The target is an antibiotic biosynthesis monooxygenase from Paenibacillus, and the binder is a 112-residue nanobody (VHH).

Target sequence: MFIVTRTTIIEAGNSEEVLKRFSEDKPVDGMEGLIDRIVMVNTKSKEHEEVVMIIRWESKEAWKNWEKSDVHIQGHRENRGQQPPAYIISTDVKTYDVHAVKKGKASN

Starting nanobody: EVQLVESGGGLVQAGGSLRLSCVASGIILSDNILAWYRQPPGNERDWVATITRRDILYADSVKGRFTVSRDNAKNTLYLQMNSLEPEDTATYYCWDQTNKIWGQGTLVTVSS

The predicted pose of the binder on its target:
Amino acid sequence: MFIVTRTTIIEAGNSEEVLKRFSEDKPVDGMEGLIDRIVMVNTKSKEHEEVVMIIRWESKEAWKNWEKSDVHIQGHRENRGQQPPAYIISTDVKTYDVHAVKKGKASN
Amino acid sequence: EVQLVESGGGLVQAGGSLRLSCVASGIILSDNILAWYRQPPGNERDWVATITRRDILYADSVKGRFTVSRDNAKNTLYLQMNSLEPEDTATYYCWDQTNKIWGQGTLVTVSS
Repeated sequence: MFIVTRTTIIEAGNSEEVLKRFSEDKPVDGMEGLIDRIVMVNTKSKEHEEVVMIIRWESKEAWKNWEKSDVHIQGHRENRGQQPPAYIISTDVKTYDVHAVKKGKASN
Repeated sequence: EVQLVESGGGLVQAGGSLRLSCVASGIILSDNILAWYRQPPGNERDWVATITRRDILYADSVKGRFTVSRDNAKNTLYLQMNSLEPEDTATYYCWDQTNKIWGQGTLVTVSS
């Protein structure tokens, strides 16, 4: 299992637009080896809100196939030089090699 | 002038089939990243399927029922829609991601 996280920090009161956009079906969702894509929000701060997208892959190889896909590469080329919306304060992408998974009682 | 023109929409009974076409003029589609999107009434445009040189990708809601294909000789993108459900009712758009061009849409209505 290989996990990618995208953390987006947003000016308070603006997370609904980001949540709506991230919750739409996307071509990555059709990729072989994608387990799921989870969109989460934290709005506790009065100054900033946080949207985290967790993408779980069966393997690092499945993720690399997405990274090399024509759709992914073209999407990056299209975004080159574009400014994010002003309410987006920062975006951070991290990757994780999963060391262990402990199944919970609700897991099937 | 570059245009994408969808056709083949119409009224169909649940369980039926339709084939949508998207014909390009002013560009060559052969290696482009092409997609189908749909906009249900009162809703936003949703991704349906994407075709590239190497990959064909489907949304879960249409996998196994819809087939995207490309005929380079006719400069045309197709969407074969089988086992249609009322939830498939939408305006269907083709999208050329390589050139950032939308078609005008074709309406598909699936009656129960």

The site spans two partly helical stretches of the target, Lys20 to Met31 and Lys68 to Glu78. At the outset, the nanobody meets the first with framework residues Glu44 and Trp47 and with Leu57 of CDR2, and the second with all three CDR loops. Numbering is sequential along each chain, without an antibody scheme. Structures and outcomes alike are computed: a prediction model's rating of the interface decides each effect, and nothing is measured in the laboratory. Each round modifies the best design so far, called the reference.

## Round 1

T50S/L57I/A59S, in CDR2, is predicted to destabilize the complex severely. In the reference, Leu57 rests against the target's Pro27, Gly30 and Met31, whereas Thr50 and Ala59 make only marginal contact. Isoleucine branches closer to the backbone and may fit this nonpolar patch poorly, but the variant has no reliable placement to confirm this.

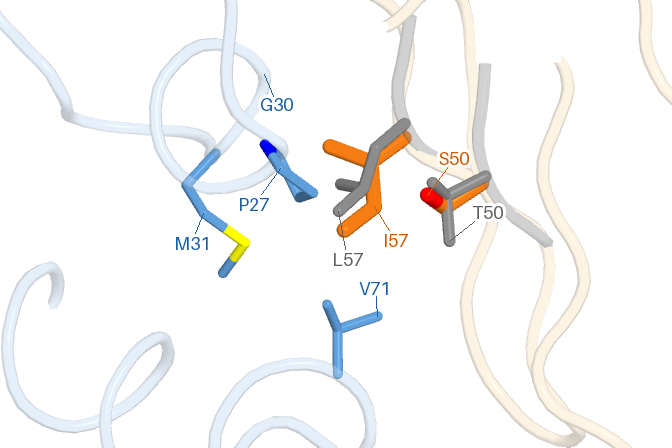
L57I and T50S beside target Pro27, Gly30, Met31 and Val71, with old side chains gray, new ones orange and target residues blue. The close-ups each come from a single predicted structure, whose polar contacts are dashed; the description keeps to bonds found in a majority of the models.

## Round 2

T52K/R54L/L57T is predicted to diminish binding sharply. The binder's Thr52 lies against target Asp70, while Arg54 forms a salt bridge to that aspartate and a hydrogen bond to the backbone of target Lys68. A leucine side chain can make neither bond, and Thr57 offers less nonpolar surface. Either loss could explain why no dependable arrangement emerges.

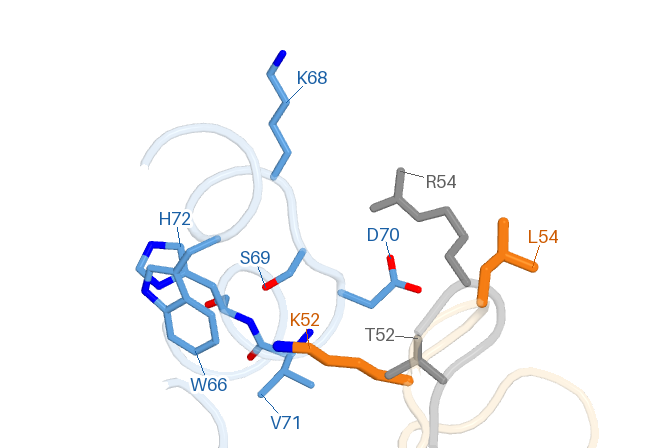
R54L and T52K, overlaid on the earlier pose, near target Lys68, Ser69, Asp70 and Val71.

## Round 3

With I33G/T50L/Q97L, the prediction is a much less stable complex. Ile33 of CDR1 ordinarily covers target Asp70, Val71 and Gln74, and Gln97 of CDR3 also meets Gln74. Glycine would plausibly leave a cavity, although the variant's position is uncertain and the three changes cannot be separated.

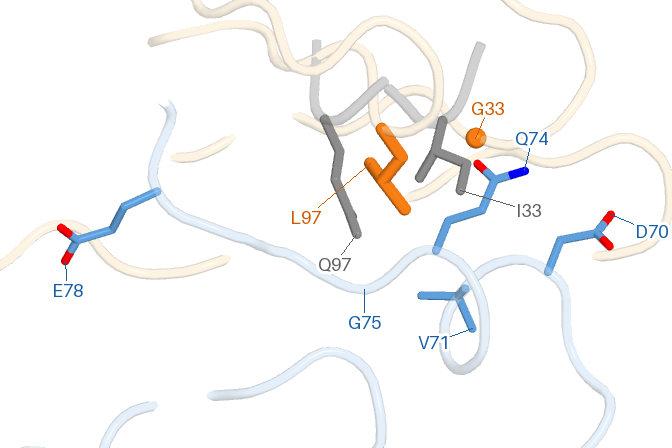
Q97L and I33G with target Asp70, Val71, Gln74 and Glu78.

## Round 4

R53K/T98N is predicted to stabilize the complex and becomes the reference. Before and after, binder positions 53 and 98 only graze target Asp70 and Gln74, respectively. Nearby, however, Thr52 gains a hydrogen bond to Asp70 and Arg54 a backbone hydrogen bond to it. CDR2 may settle more favorably, even though its Asp55 now brings a like charge near Asp70. Neither change can be credited alone.

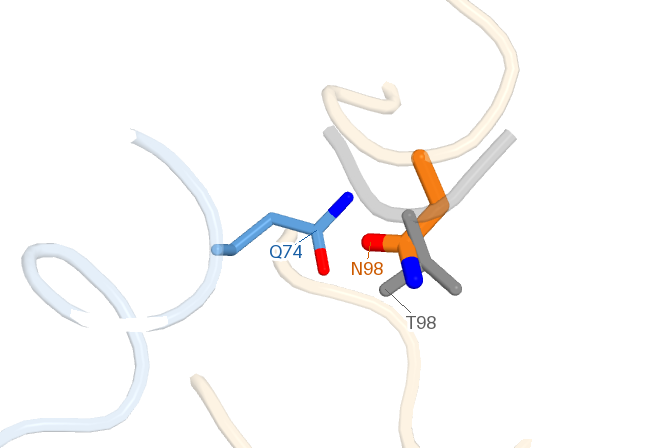
T98N next to target Gln74.

## Round 5

R54G alone is predicted to diminish binding greatly. Glycine removes the side chain that lies against target Asp70 and pairs with its charge, and the variant cannot be placed reliably. Loss of the salt bridge is a likely cause, perhaps compounded by a more flexible loop.

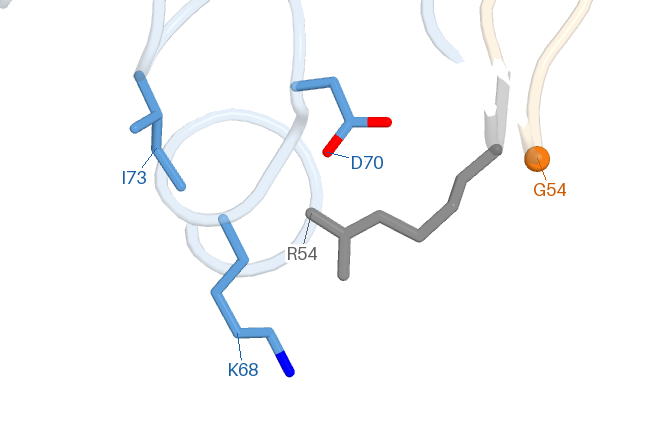
R54G with target Lys68, Asp70 and Ile73.

## Round 6

R54K is predicted to destabilize the complex, though less than glycine does. Lysine keeps the salt bridge to target Asp70 but loses the backbone hydrogen bond and close packing. In this reference, positive charge appears to supply only part of what arginine contributes.

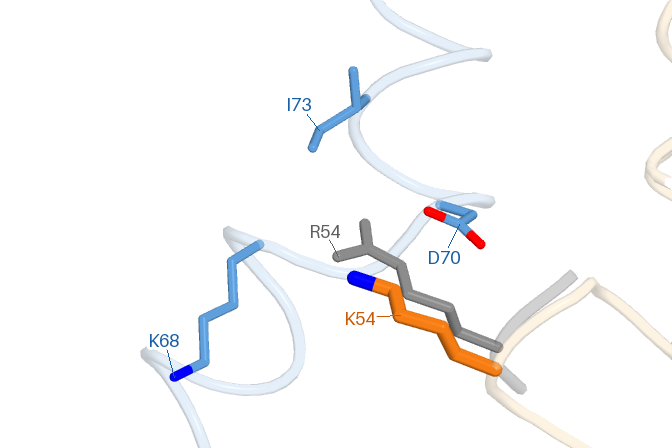
R54K with target Lys68, Asp70 and Ile73.

## Round 7

K53F/L57F is predicted to destabilize the complex substantially. The binder's Lys53 only brushes target Asp70, while Leu57 sits on Pro27 and Met31. A rigid aromatic ring may be too bulky for that patch, but without a trustworthy pose, Phe53 could equally be responsible.

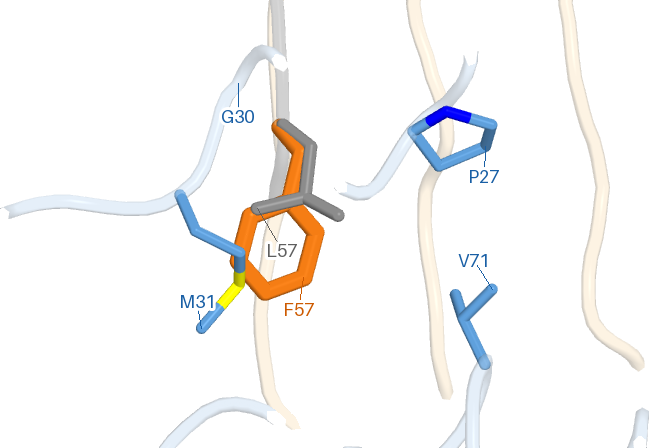
L57F, overlaid on the earlier pose, against target Pro27, Gly30, Met31 and Val71.

## Round 8

Under L57G/Y58F/N98L, predicted binding diminishes steeply. Binder Tyr58 and Asn98 are peripheral, so the obvious loss is the leucine covering target Pro27 and Met31. This remains an inference, since the changes come together and yield no convincing complex.

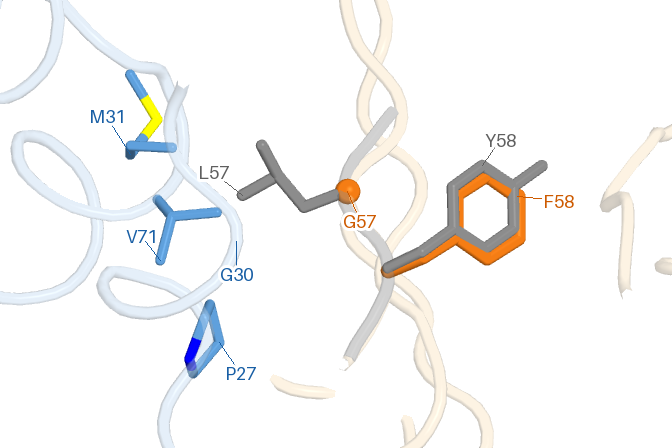
L57G and Y58F, overlaid on the earlier pose, near target Pro27, Gly30 and Met31.

## Round 9

T52N/Y58K is predicted to destabilize the complex strongly. The binder's Thr52 hydrogen-bonds to target Asp70, and Tyr58 skims Gly30. Asparagine is also polar, but its longer reach may misplace the bond. The variant's placement is unresolved, and Lys58 may contribute too.

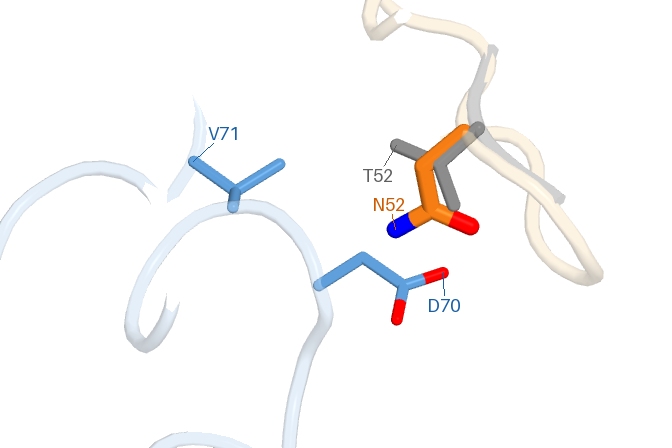
T52N, overlaid on the earlier pose, beside target Asp70 and Val71.

## Round 10

I33F/R54I is predicted to diminish binding by a wide margin. It puts a larger ring where Ile33 meets target Asp70, Val71 and Gln74, and removes the charge paired with Asp70. No credible pose results, and both crowding and the lost salt bridge are plausible causes.

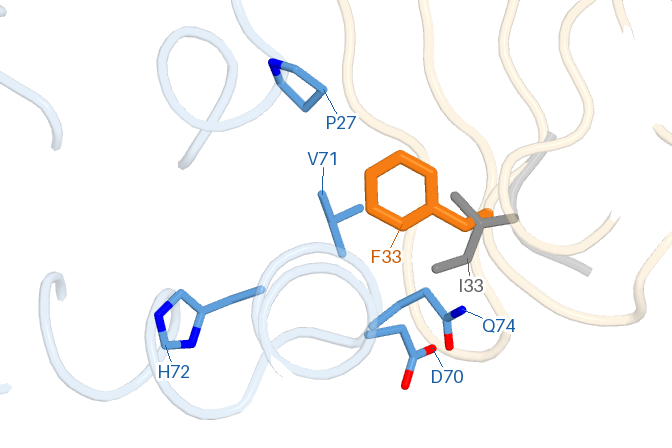
I33F among target Pro27, Asp70, Val71, His72 and Gln74.

## Round 11

Q97M is predicted to boost binding and is carried forward. Gln97 contacts target Gln74 and Glu78, hydrogen-bonding to the latter, whereas Met97 retains only the Gln74 contact. The contacts therefore do not explain the gain. Possibly a flexible nonpolar chain is less costly to bury against the helix than an amide.

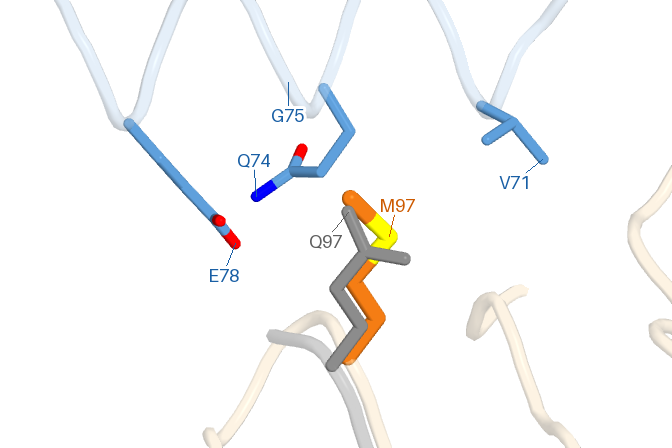
Q97M facing target Val71, Gln74, Gly75 and Glu78.

## Round 12

L29I/L34M/T52S is predicted to stabilize the complex further, giving a new reference. Binder positions 29 and 34 have no consistent target contact before or after, and Ser52 keeps threonine's interactions with target Asp70. Alongside it, Lys53 gains a backbone hydrogen bond to Asp70, while Asp55 meets target Ser69 and bonds to the Asp70 backbone. The smaller serine may let CDR2 sit closer, or the CDR1 changes may act indirectly.

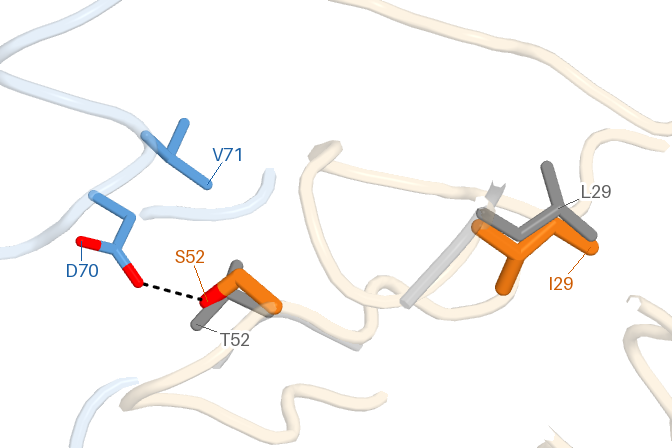
T52S and L29I, shown with target Asp70 and Val71.

## Round 13

On its own, I33F is predicted to destabilize the complex severely. Isoleucine's fit against target Asp70, Val71 and Gln74 gives way to an uncertain placement. Phenylalanine is thus damaging even with Arg54 intact, probably because the space is too tight for a ring.

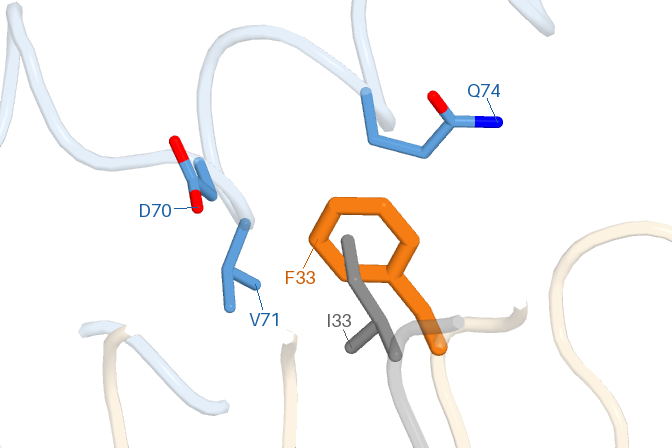
I33F against target Asp70, Val71 and Gln74.

## Round 14

I33T/S52E/R54K is predicted to diminish binding drastically. All three reference residues touch target Asp70. Glutamate would replace a hydrogen-bond donor with a repelling charge, and threonine would reduce nonpolar packing, but the variant gives no reliable structure in which to check either idea.

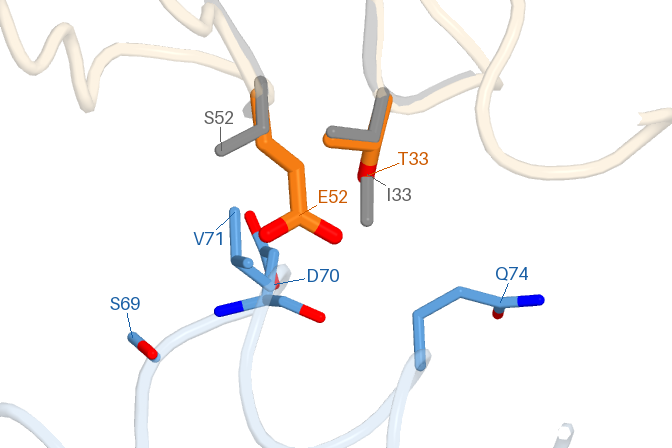
S52E and I33T, overlaid on the earlier pose, near target Ser69, Asp70, Val71 and Gln74.

## Round 15

R54K, applied alone to the current reference, leaves predicted binding essentially unchanged and is not adopted. Lysine now reproduces arginine's interactions with target Asp70 and the Lys68 backbone, although binder Asp55 loses its Ser69 contact. The contrast with round 6 suggests that tolerance of a conservative change depends on how the surrounding loop sits.

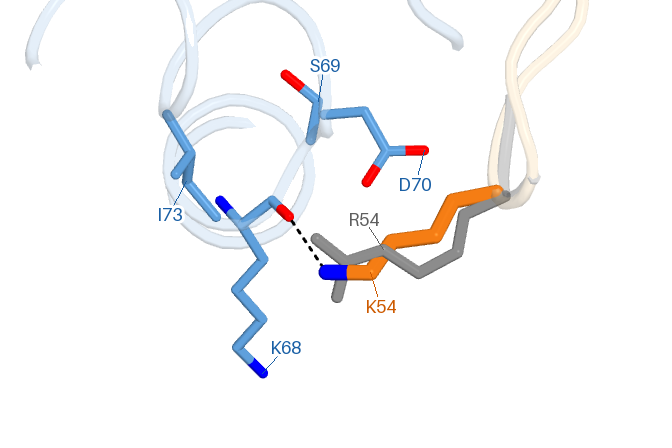
R54K with target Lys68, Ser69, Asp70 and Ile73.

## Round 16

S52T/M97F/N98T is predicted to destabilize the complex greatly. Locally little differs: Thr52 still bonds to target Asp70, Phe97 meets Val71 and Gln74 as methionine does, and Thr98 remains marginal. However, the contacts that binder Lys53 and Asp55 gain in round 12 disappear. This is consistent with serine helping to seat CDR2, although no variant isolates it.

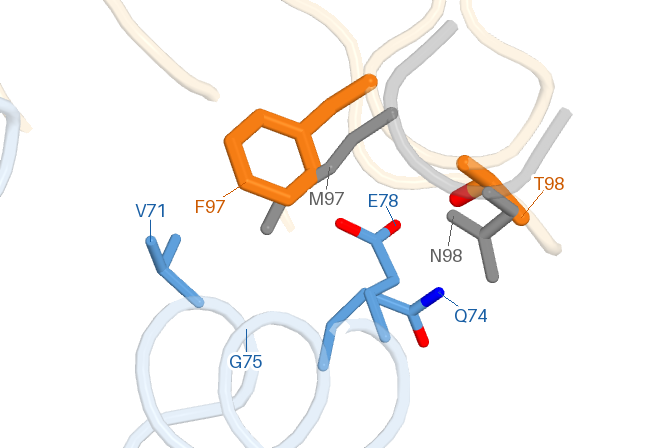
M97F and N98T facing target Val71, Gln74, Gly75 and Glu78.

## The resulting design and the target's preferences

The best design is that of round 12, which carries L29I/L34M/T52S/R53K/Q97M/T98N. It is predicted to bind far better than the starting nanobody, with a confidently modelled interface.

Final nanobody: EVQLVESGGGLVQAGGSLRLSCVASGIIISDNIMAWYRQPPGNERDWVATISKRDILYADSVKGRFTVSRDNAKNTLYLQMNSLEPEDTATYYCWDMNNKIWGQGTLVTVSS

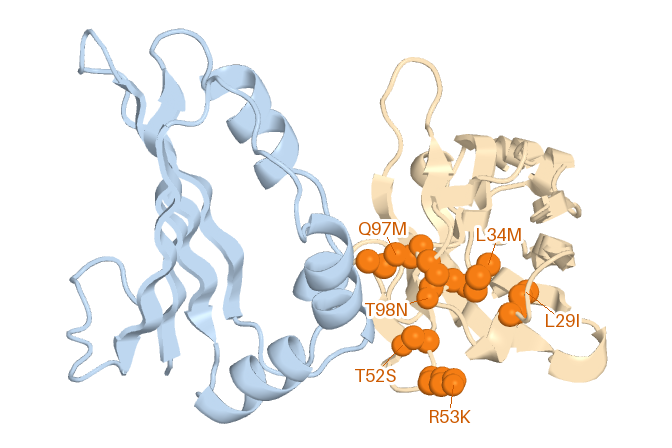
The whole final complex, with the target pale blue, the binder pale orange and side chains that differ from the start as orange spheres.

The predictions favor a binder organized around target Asp70. CDR2 surrounds it with a small hydroxyl side chain at position 52, backbone hydrogen bonds involving positions 53 to 55, and a positive charge at 54, where arginine is more dependable than lysine. On either side, the favored side chains are nonpolar and nonaromatic: Ile33 and Met97 against target Val71 and Gln74, and Leu57 on Pro27, Gly30 and Met31. Three binder residues that are never varied complete the interface, with Glu44 forming a salt bridge to target Lys20, Trp47 lying on Asp25 to Pro27, and Lys100 meeting Glu78.

The clearest changes to avoid are phenylalanine at binder position 33 and glycine at 54, each strongly unfavorable alone. Less directly, the combined changes argue against other uncharged residues at 54, longer or charged residues at 52, smaller ones at 33, and departures from leucine at 57.